Target sequence, from a Campylobacter DUF6985 domain-containing protein: MLKTINDSVFGEISYKHSWFKEDEVVFFGKLQKVKIKIKAFKGEEILQSQRDNYKIFKWFIQQNLSEIYKNLQEYCEKFYETNEKIEQILELTSIYFARDGSWGMLFESKYDVENGLAILFNNDSMIVNSQDVLL

Starting design, a minibinder of 87 residues: MTEKEKEFFLAAKVVDKAAEELKAALAGYTGDPKAVEKVSNKYERLIELYVKVVKDSPGLSFDAPGKIAVLEKIRDKAMEELDKARQ

Modelled complex:
């Protein structure tokens, strides 16, 4: 049976190796079902930086949508060597809140099933790479 | 072979590979949890992918619940070792 708490910002969340819950986000012009992942080892408390990022993450995605698409597209064109639109390559699956103040969007990638793809945000920077590299 | 069949077999292949990578990382553990943590993160994502493709193609795996249970047991053991390392 999974441990469940009610966090003041995240609401009801469960723990099985990180805190998680389901949420929805508008991306690729559609409402996407995503898993919210909040990094913590057993016994660690959720950080205020993680809460602060969660409060603004939906707004941030919408405000920066063009730049997010551009960074993802540039990566896919360069490293997958394709001109295919990113909505045909990537499936958004998760929003990840790290402990160092960064957070990001995690994708499955049809060109790299093993390693996936992520875009991480830290202050004003956006970094795209495989999840294996960034996480 | 259909695209869904290709997706299923590819997911099964990569999660099995990641399970072996995780076992190797644990066996070679020298006290730096970051190497094990990276492989564990990759493995967790691939278990989730495998669960999804099994759900999308239920006729392709007669042993899926058993396999998923084994995969999760390996993950639970790895997370237990990582929790100890942070002591």
């Amino acid at each position: 049976m999974l441990k469940t708490i009610n966090d003041s910002v995240f609401g009801e969340i469960s723990y099985k190796h990180s805190w998680f819950k389901e949420d929805e986000v508008v991306f690729f012009g559609k409402l996407q079902k995503v898993k919210i992942k909040i990094k913590a080892f057993k016994g660690e408390e959720i950080l205020q930086s993680q809460r602060d990022n969660y409060k603004i993450f939906k707004w941030f995605i919408q405000q920066n949508l063009s730049e997010i698409y551009k960074n993802l597209q540039e990566y896919c064109e360069k490293f997958y060597e394709t001109n295919e639109k990113i909505e045909q390559i990537l499936e958004l699956t998760s929003i990840y809140f790290a402990r160092d103040g960064s957070w990001g969007m995690l994708f499955e990638s049809k060109y790299d099933v093993e390693n996936g793809l992520a875009i991480l945000f830290n202050n004003d920077s956006m970094i795209v790479n495989s999840q294996d590299v960034l996480l | 072979m259909t695209e869904k069949e290709k997706e299923f077999f590819l997911a099964a292949k990569v999660v099995d590979k990641a399970a072996e990578e995780l076992k190797a990382a644990l066996a070679g553990y020298t006290g730096d949890p970051k190497a094990v943590e990276k492989v564990s993160n990759k493995y967790e994502r691939l278990i989730e992918l495998y669960v999804k493709v099994v759900k999308d193609s239920p006729g392709l795996s007669f042993d899926a619940p058993g396999k998923i249970a084994v995969l999760e047991k390996i993950r639970d053991k790895a997370m237990e070792e990582l929790d100890k390392a942070r002591q």

The site combines the target's strand residues Lys35, Lys37 and Glu108 with loops carrying Lys16, His17, Lys39, Phe41, Lys42, Val113 and Glu114. The binder's first helix lies against Val113 and Glu114, its second spans charged residues of both signs, and its third faces His17 and Phe41. All structures and binding outcomes here are computed predictions, not assay measurements. Each mutant is made from and compared with the baseline, the best design so far.

What does Glu81Ile do in the binder's third helix?

Prediction: The modelled interaction gets stronger, and Ile81 joins the baseline. Neither side chain keeps contact with the target. Nearby, however, binder Met79 gains packing against target Phe41, and binder Asp83 now rests on target Lys42 and hydrogen-bonds to its backbone. The substitution may help indirectly, by changing how this helix sits.

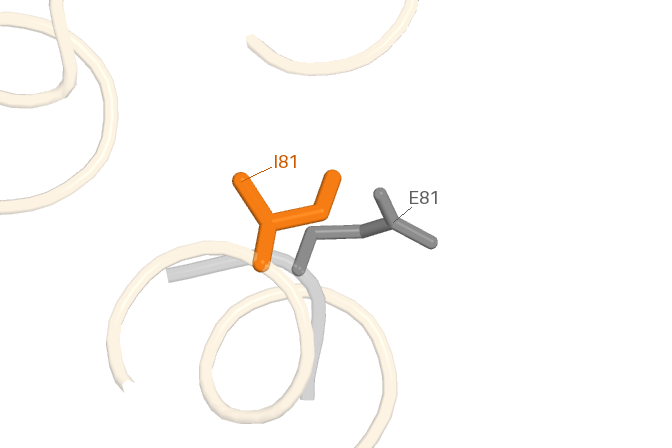
Glu81Ile, with no target residue near enough to draw; close-ups show old side chains in gray, new ones in orange and target residues in blue. In every panel, a dashed line is a polar contact in that particular model; the text goes by what most predictions agree on, which may be fewer bonds.

How does Ala25Ile fare in the first helix?

Prediction: This mutant is a poorer predicted binder and is set aside. Position 25 has no lasting target contact either way. Binder Arg86 moves away from the like-charged target Arg99, which hardly explains a loss.

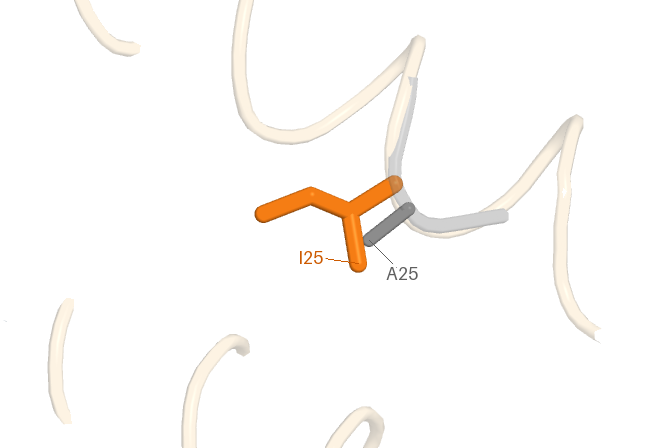
Ala25Ile, with the old binder laid onto the new pose and no target residue in range.

What happens with Asp76Tyr in the third helix?

Prediction: The modelled interaction gets much weaker, so Asp76 stays. The aspartate hydrogen-bonds to target His17, whereas tyrosine only grazes His17 and Lys42. Binder Asp83 also stops packing against target Lys42. A bulky ring seems a poor replacement for a compact hydrogen-bond acceptor here.

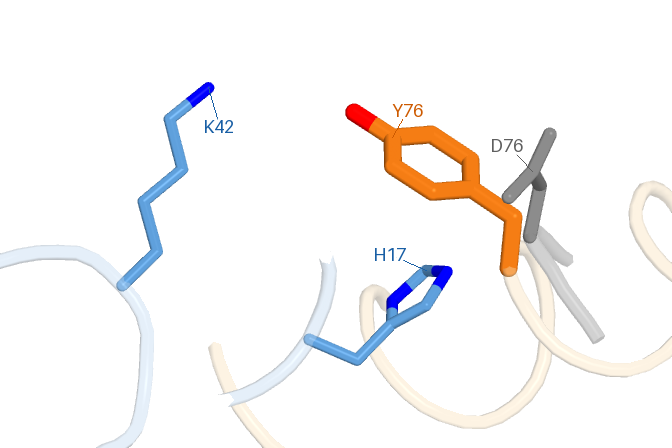
Asp76Tyr with target His17 and Lys42.

What follows from combining Arg45Asn, Met79Phe and Asp83Glu?

Prediction: The trio is predicted to impair binding severely and is rejected. In the baseline, Arg45 on the second helix forms a salt bridge with target Glu108, packs against Asn115 and hydrogen-bonds to the backbone of Val113 and Glu114. Asparagine is probably too short for this, and lacks the charge. But the binder's partners for target His17, Phe41 and Lys42 change too, and without a reliable model of the complex, blame cannot be assigned.

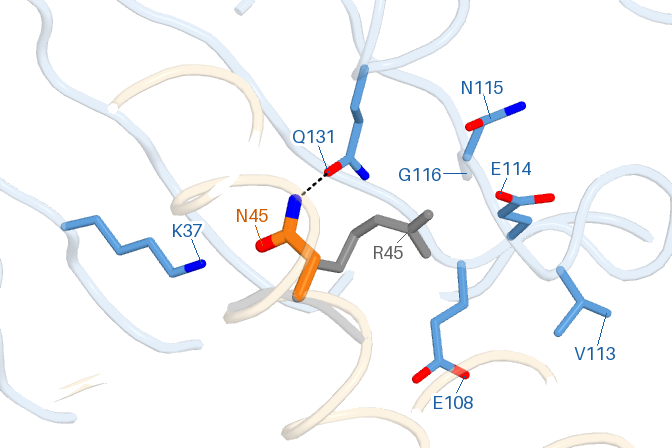
Arg45Asn with target Lys37, Glu108, Val113, Glu114, Asn115, Gly116 and Gln131.

What about Asp83Ser on its own?

Prediction: It is predicted to be highly damaging, and Asp83 remains. Serine loses both the packing and the backbone hydrogen bond to target Lys42. Binder Asn41 gains hydrogen bonds to target Lys39 and Leu135, but binder Leu10 and Lys17 let go of target Val113 and Glu114. Such distant changes suggest that Asp83 helps position the whole binder.

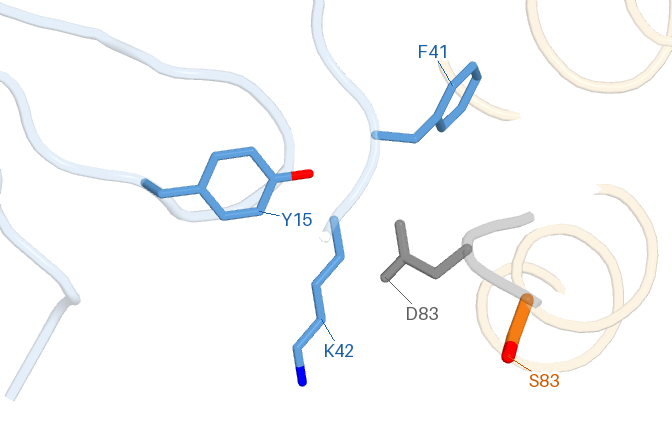
Asp83Ser with target Tyr15, Phe41 and Lys42.

How do Lys52Ala, Glu72Tyr and Leu82Asp work together?

Prediction: They are predicted to diminish binding sharply, and none is kept. Binder Lys52 only brushes target Glu91, but Glu72 pairs with target Lys16 and Leu82 packs against target Phe41. Removing a salt bridge or putting a carboxylate beside an aromatic ring could each hurt, though the mutant's placement is too uncertain to tell.

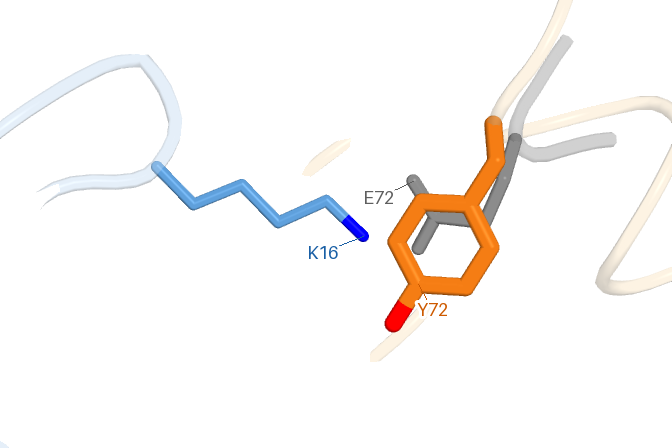
Glu72Tyr with target Lys16, the mutant laid onto the earlier design's pose.

What comes of Leu46Lys, Met79Ile and Arg86Lys?

Prediction: The result is a far poorer predicted binder, leaving the baseline unchanged. On the second helix, Lys46 gains a salt bridge with target Asp132 and packs against Glu114, which leucine scarcely reached. However, Ile79 keeps target His17 but loses Phe41, and Lys86 still touches target Phe41 and Glu44 but loses arginine's salt bridge to the latter. Binder Lys17 and Lys42 also stop packing against target Glu114. The losses apparently outweigh the gains.

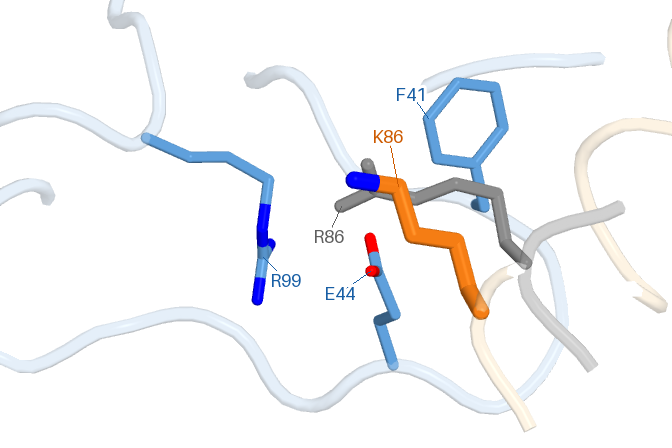
Arg86Lys with target Phe41, Glu44 and Arg99.

What is the effect of Tyr43Leu, Gly59Glu and Glu80Asp?

Prediction: The set is predicted to boost binding, and all three enter the baseline. They lie in the second helix, a loop and the third helix, respectively, and none holds a target contact before or after. The contacts do not explain the gain, and no one substitution can take the credit.

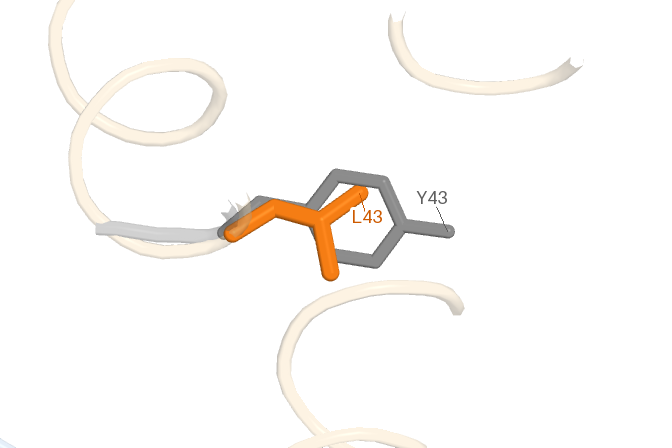
Tyr43Leu, with no target residue close enough to show.

How does the target respond to Met79Lys?

Prediction: The modelled interaction weakens, so Met79 is retained. Lysine still packs against target His17, but gives up Phe41 and brings a positive charge near target Lys39. Salt bridges from binder Glu44 and Glu72 to target Lys37 and Lys16 also disappear. Flexible, uncharged methionine appears better suited to spanning the two rings.

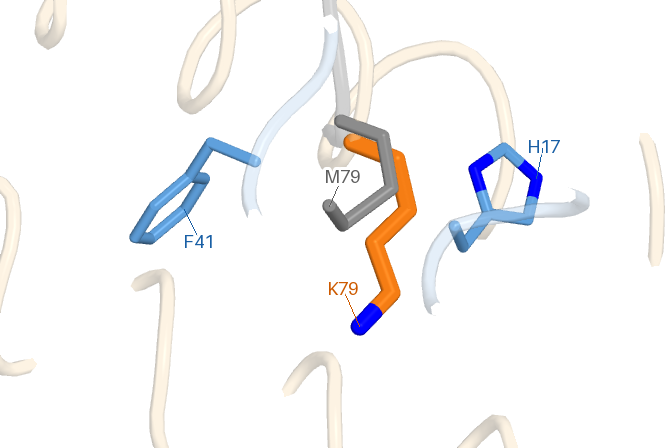
Met79Lys with target His17 and Phe41.

What if Leu46Lys and Arg86Lys come with Phe9Leu?

Prediction: This combination is predicted to impair binding and is dropped. Position 9, in the first helix, stays clear of the target. Lys46 takes over the salt bridge to target Glu108 and the hydrogen bond to the Val113 backbone, while binder Arg45 turns to target Gln131 and Asp132. Lys86 keeps target Phe41 but loses Glu44. The new lysine at 46 may largely be competing for partners that Arg45 already had.

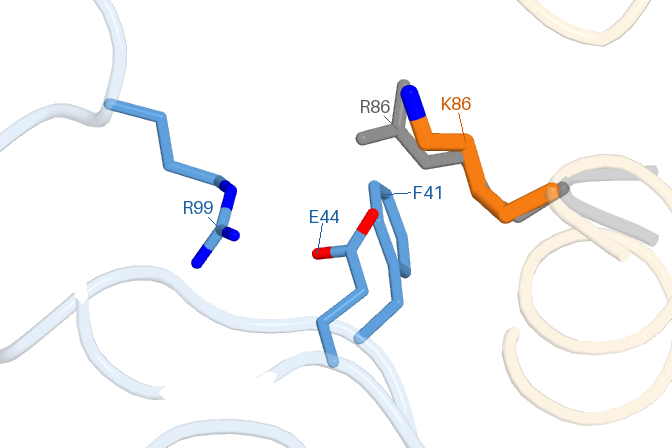
Arg86Lys with target Phe41, Glu44 and Arg99.

Where do Arg45Met, Asp76Phe and Arg86Lys lead?

Prediction: Modelled binding becomes far weaker, and the baseline stands. No dependable bound arrangement emerges. Methionine cannot reproduce Arg45's salt bridge and hydrogen bonds, and phenylalanine cannot replace Asp76's hydrogen bond to target His17. Either loss could matter, as could the change at 86.

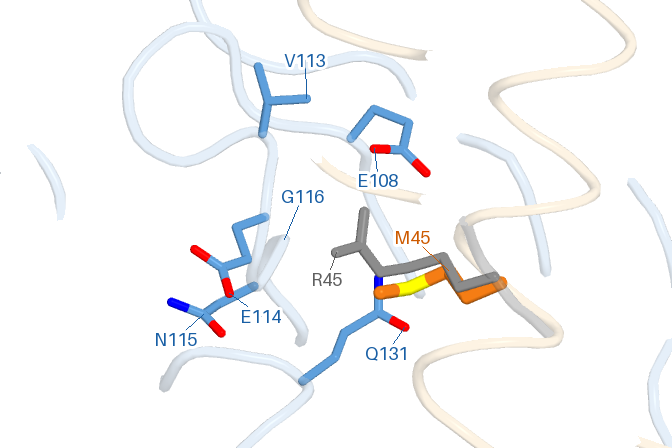
Arg45Met with target Glu108, Val113, Glu114, Asn115, Gly116 and Gln131, the mutant laid onto the earlier design's pose.

How do Leu10Gln, Asn41Tyr and Lys52Leu compare with the baseline?

Prediction: They make a poorer predicted binder and are not adopted. Gln10 packs against target Val113 as leucine does. Tyr41, on the second helix, replaces glancing contacts with a hydrogen bond to target Gln131 and packing against Leu135, while Leu52 loses a faint touch on target Glu91. These contacts give no clear reason for the decline.

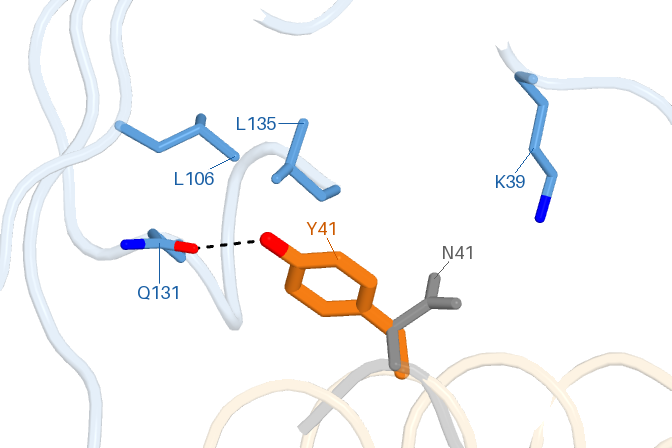
Asn41Tyr with target Lys39, Leu106, Gln131 and Leu135.

What does Leu43Phe do in the second helix?

Prediction: It is predicted to diminish binding, so Leu43 stays. Neither residue engages the target, but binder Glu44 loses its salt bridge to target Lys37, and binder Arg45 its packing against target Glu108. The larger ring may disturb its neighbors on the helix.

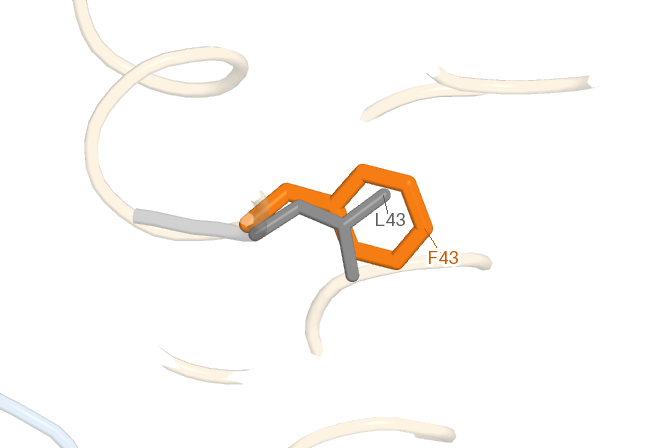
Leu43Phe, with no target residue within range.

What happens with Leu10Glu in the first helix?

Prediction: The substitution is predicted to be tolerated, with essentially no change, and the baseline keeps Leu10. Glutamate still packs against target Val113, perhaps through its methylene groups, so this contact seems not to need a fully hydrophobic side chain.

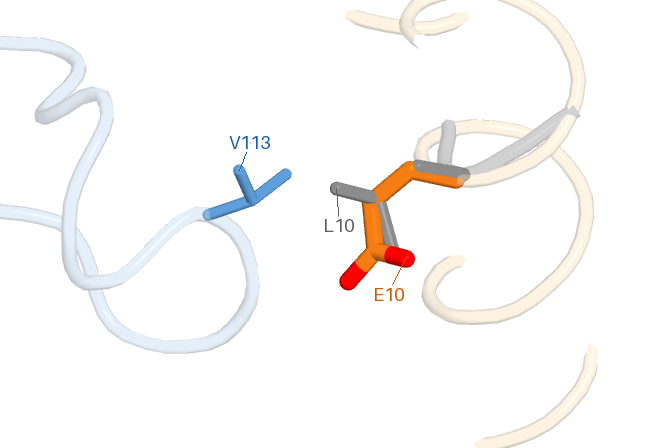
Leu10Glu with target Val113.

What results from Glu37Val, Glu48Trp and Glu72Ala?

Prediction: The modelled interaction gets weaker, and the glutamates are kept. In the baseline, Glu37 forms a salt bridge with target Lys39, Glu48 with Lys35 and Lys37, and Glu72 with Lys16. Val37 instead packs against target Phe41, Trp48 just skims Lys35, and Ala72 has no steady partner. Binder Glu44 and Asp76 pick up target Lys35 and Lys16, but binder Met79 loses Phe41 and Asp83 loses its hydrogen bond. This lysine-rich surface seems to prefer acidic partners.

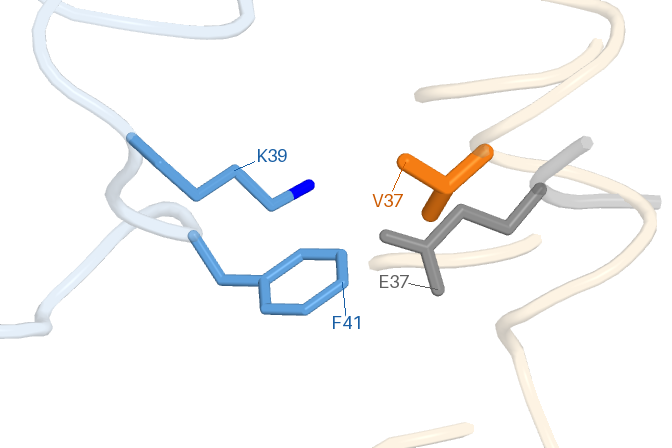
Glu37Val with target Lys39 and Phe41.

How do Lys38His, Glu44Trp and Arg45Lys fare in the second helix?

Prediction: They are predicted to be very damaging and are discarded. His38 packs against target Asp132, which lysine hardly touched, and Trp44 trades a salt bridge with target Lys37 for packing against Lys37 and Ser18. Lys45 keeps target Asn115 and the Glu114 backbone and reaches Gln131, but loses Glu108 and the Val113 backbone. A single amine may be unable to match arginine's spread of hydrogen-bond donors, although the other substitutions could contribute.

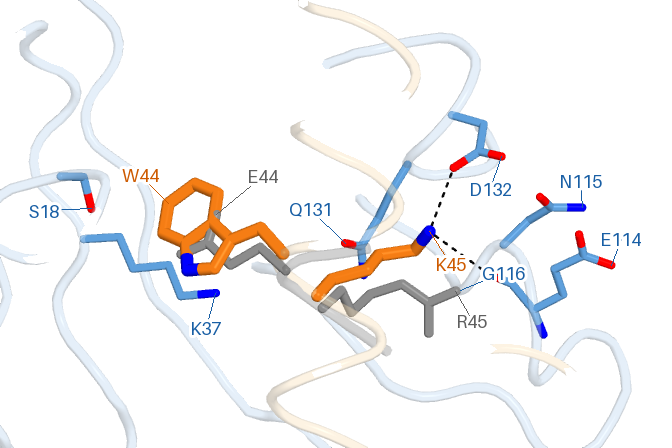
Arg45Lys and Glu44Trp with target Ser18, Lys37, Glu114, Asn115, Gly116, Gln131 and Asp132.

The best design overall carries Tyr43Leu, Gly59Glu, Glu80Asp and Glu81Ile. It is a far better predicted binder than the start, with a confidently modelled interface, although none of these four residues steadily touches the target.

Final sequence: MTEKEKEFFLAAKVVDKAAEELKAALAGYTGDPKAVEKVSNKLERLIELYVKVVKDSPELSFDAPGKIAVLEKIRDKAMDILDKARQ

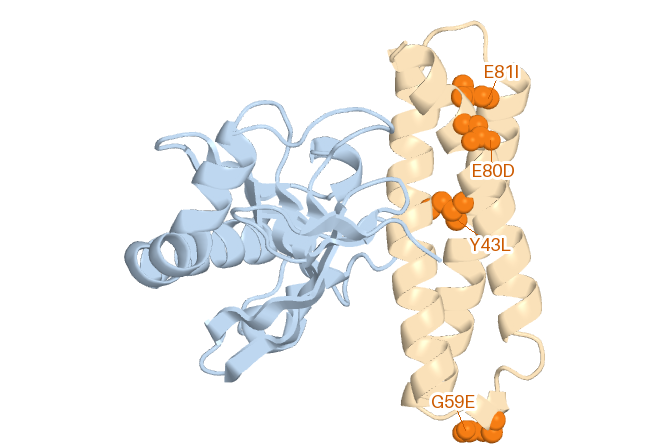
The final complex, with the target in pale blue, the binder in pale orange and side chains that differ from the start as orange spheres.

For this target, the predictions favor a third helix with Asp76 hydrogen-bonding to target His17, Met79 spanning His17 and Phe41, and Asp83 holding the backbone of target Lys42. Single substitutions support each of these choices. Binder Leu82 and Arg86 complete the packing around target Phe41.

They also favor matched charges, though this evidence comes from the modelled contacts and combined substitutions. Binder Arg45 serves target Glu108 and the neighboring loop backbone, binder Lys17 and Lys42 pair with target Glu114, and binder glutamates 37, 44, 48 and 72 meet the target's lysines. Binder position 10 is more forgiving, accepting leucine or glutamate.

The models argue against an aromatic ring at binder position 76, a positive charge at 79, serine at 83, replacing Arg45, and trading salt bridges for hydrophobic bulk. Positions off the interface also deserve attention, since the predicted gains arise there, as do the predicted losses with Ile25 and Phe43.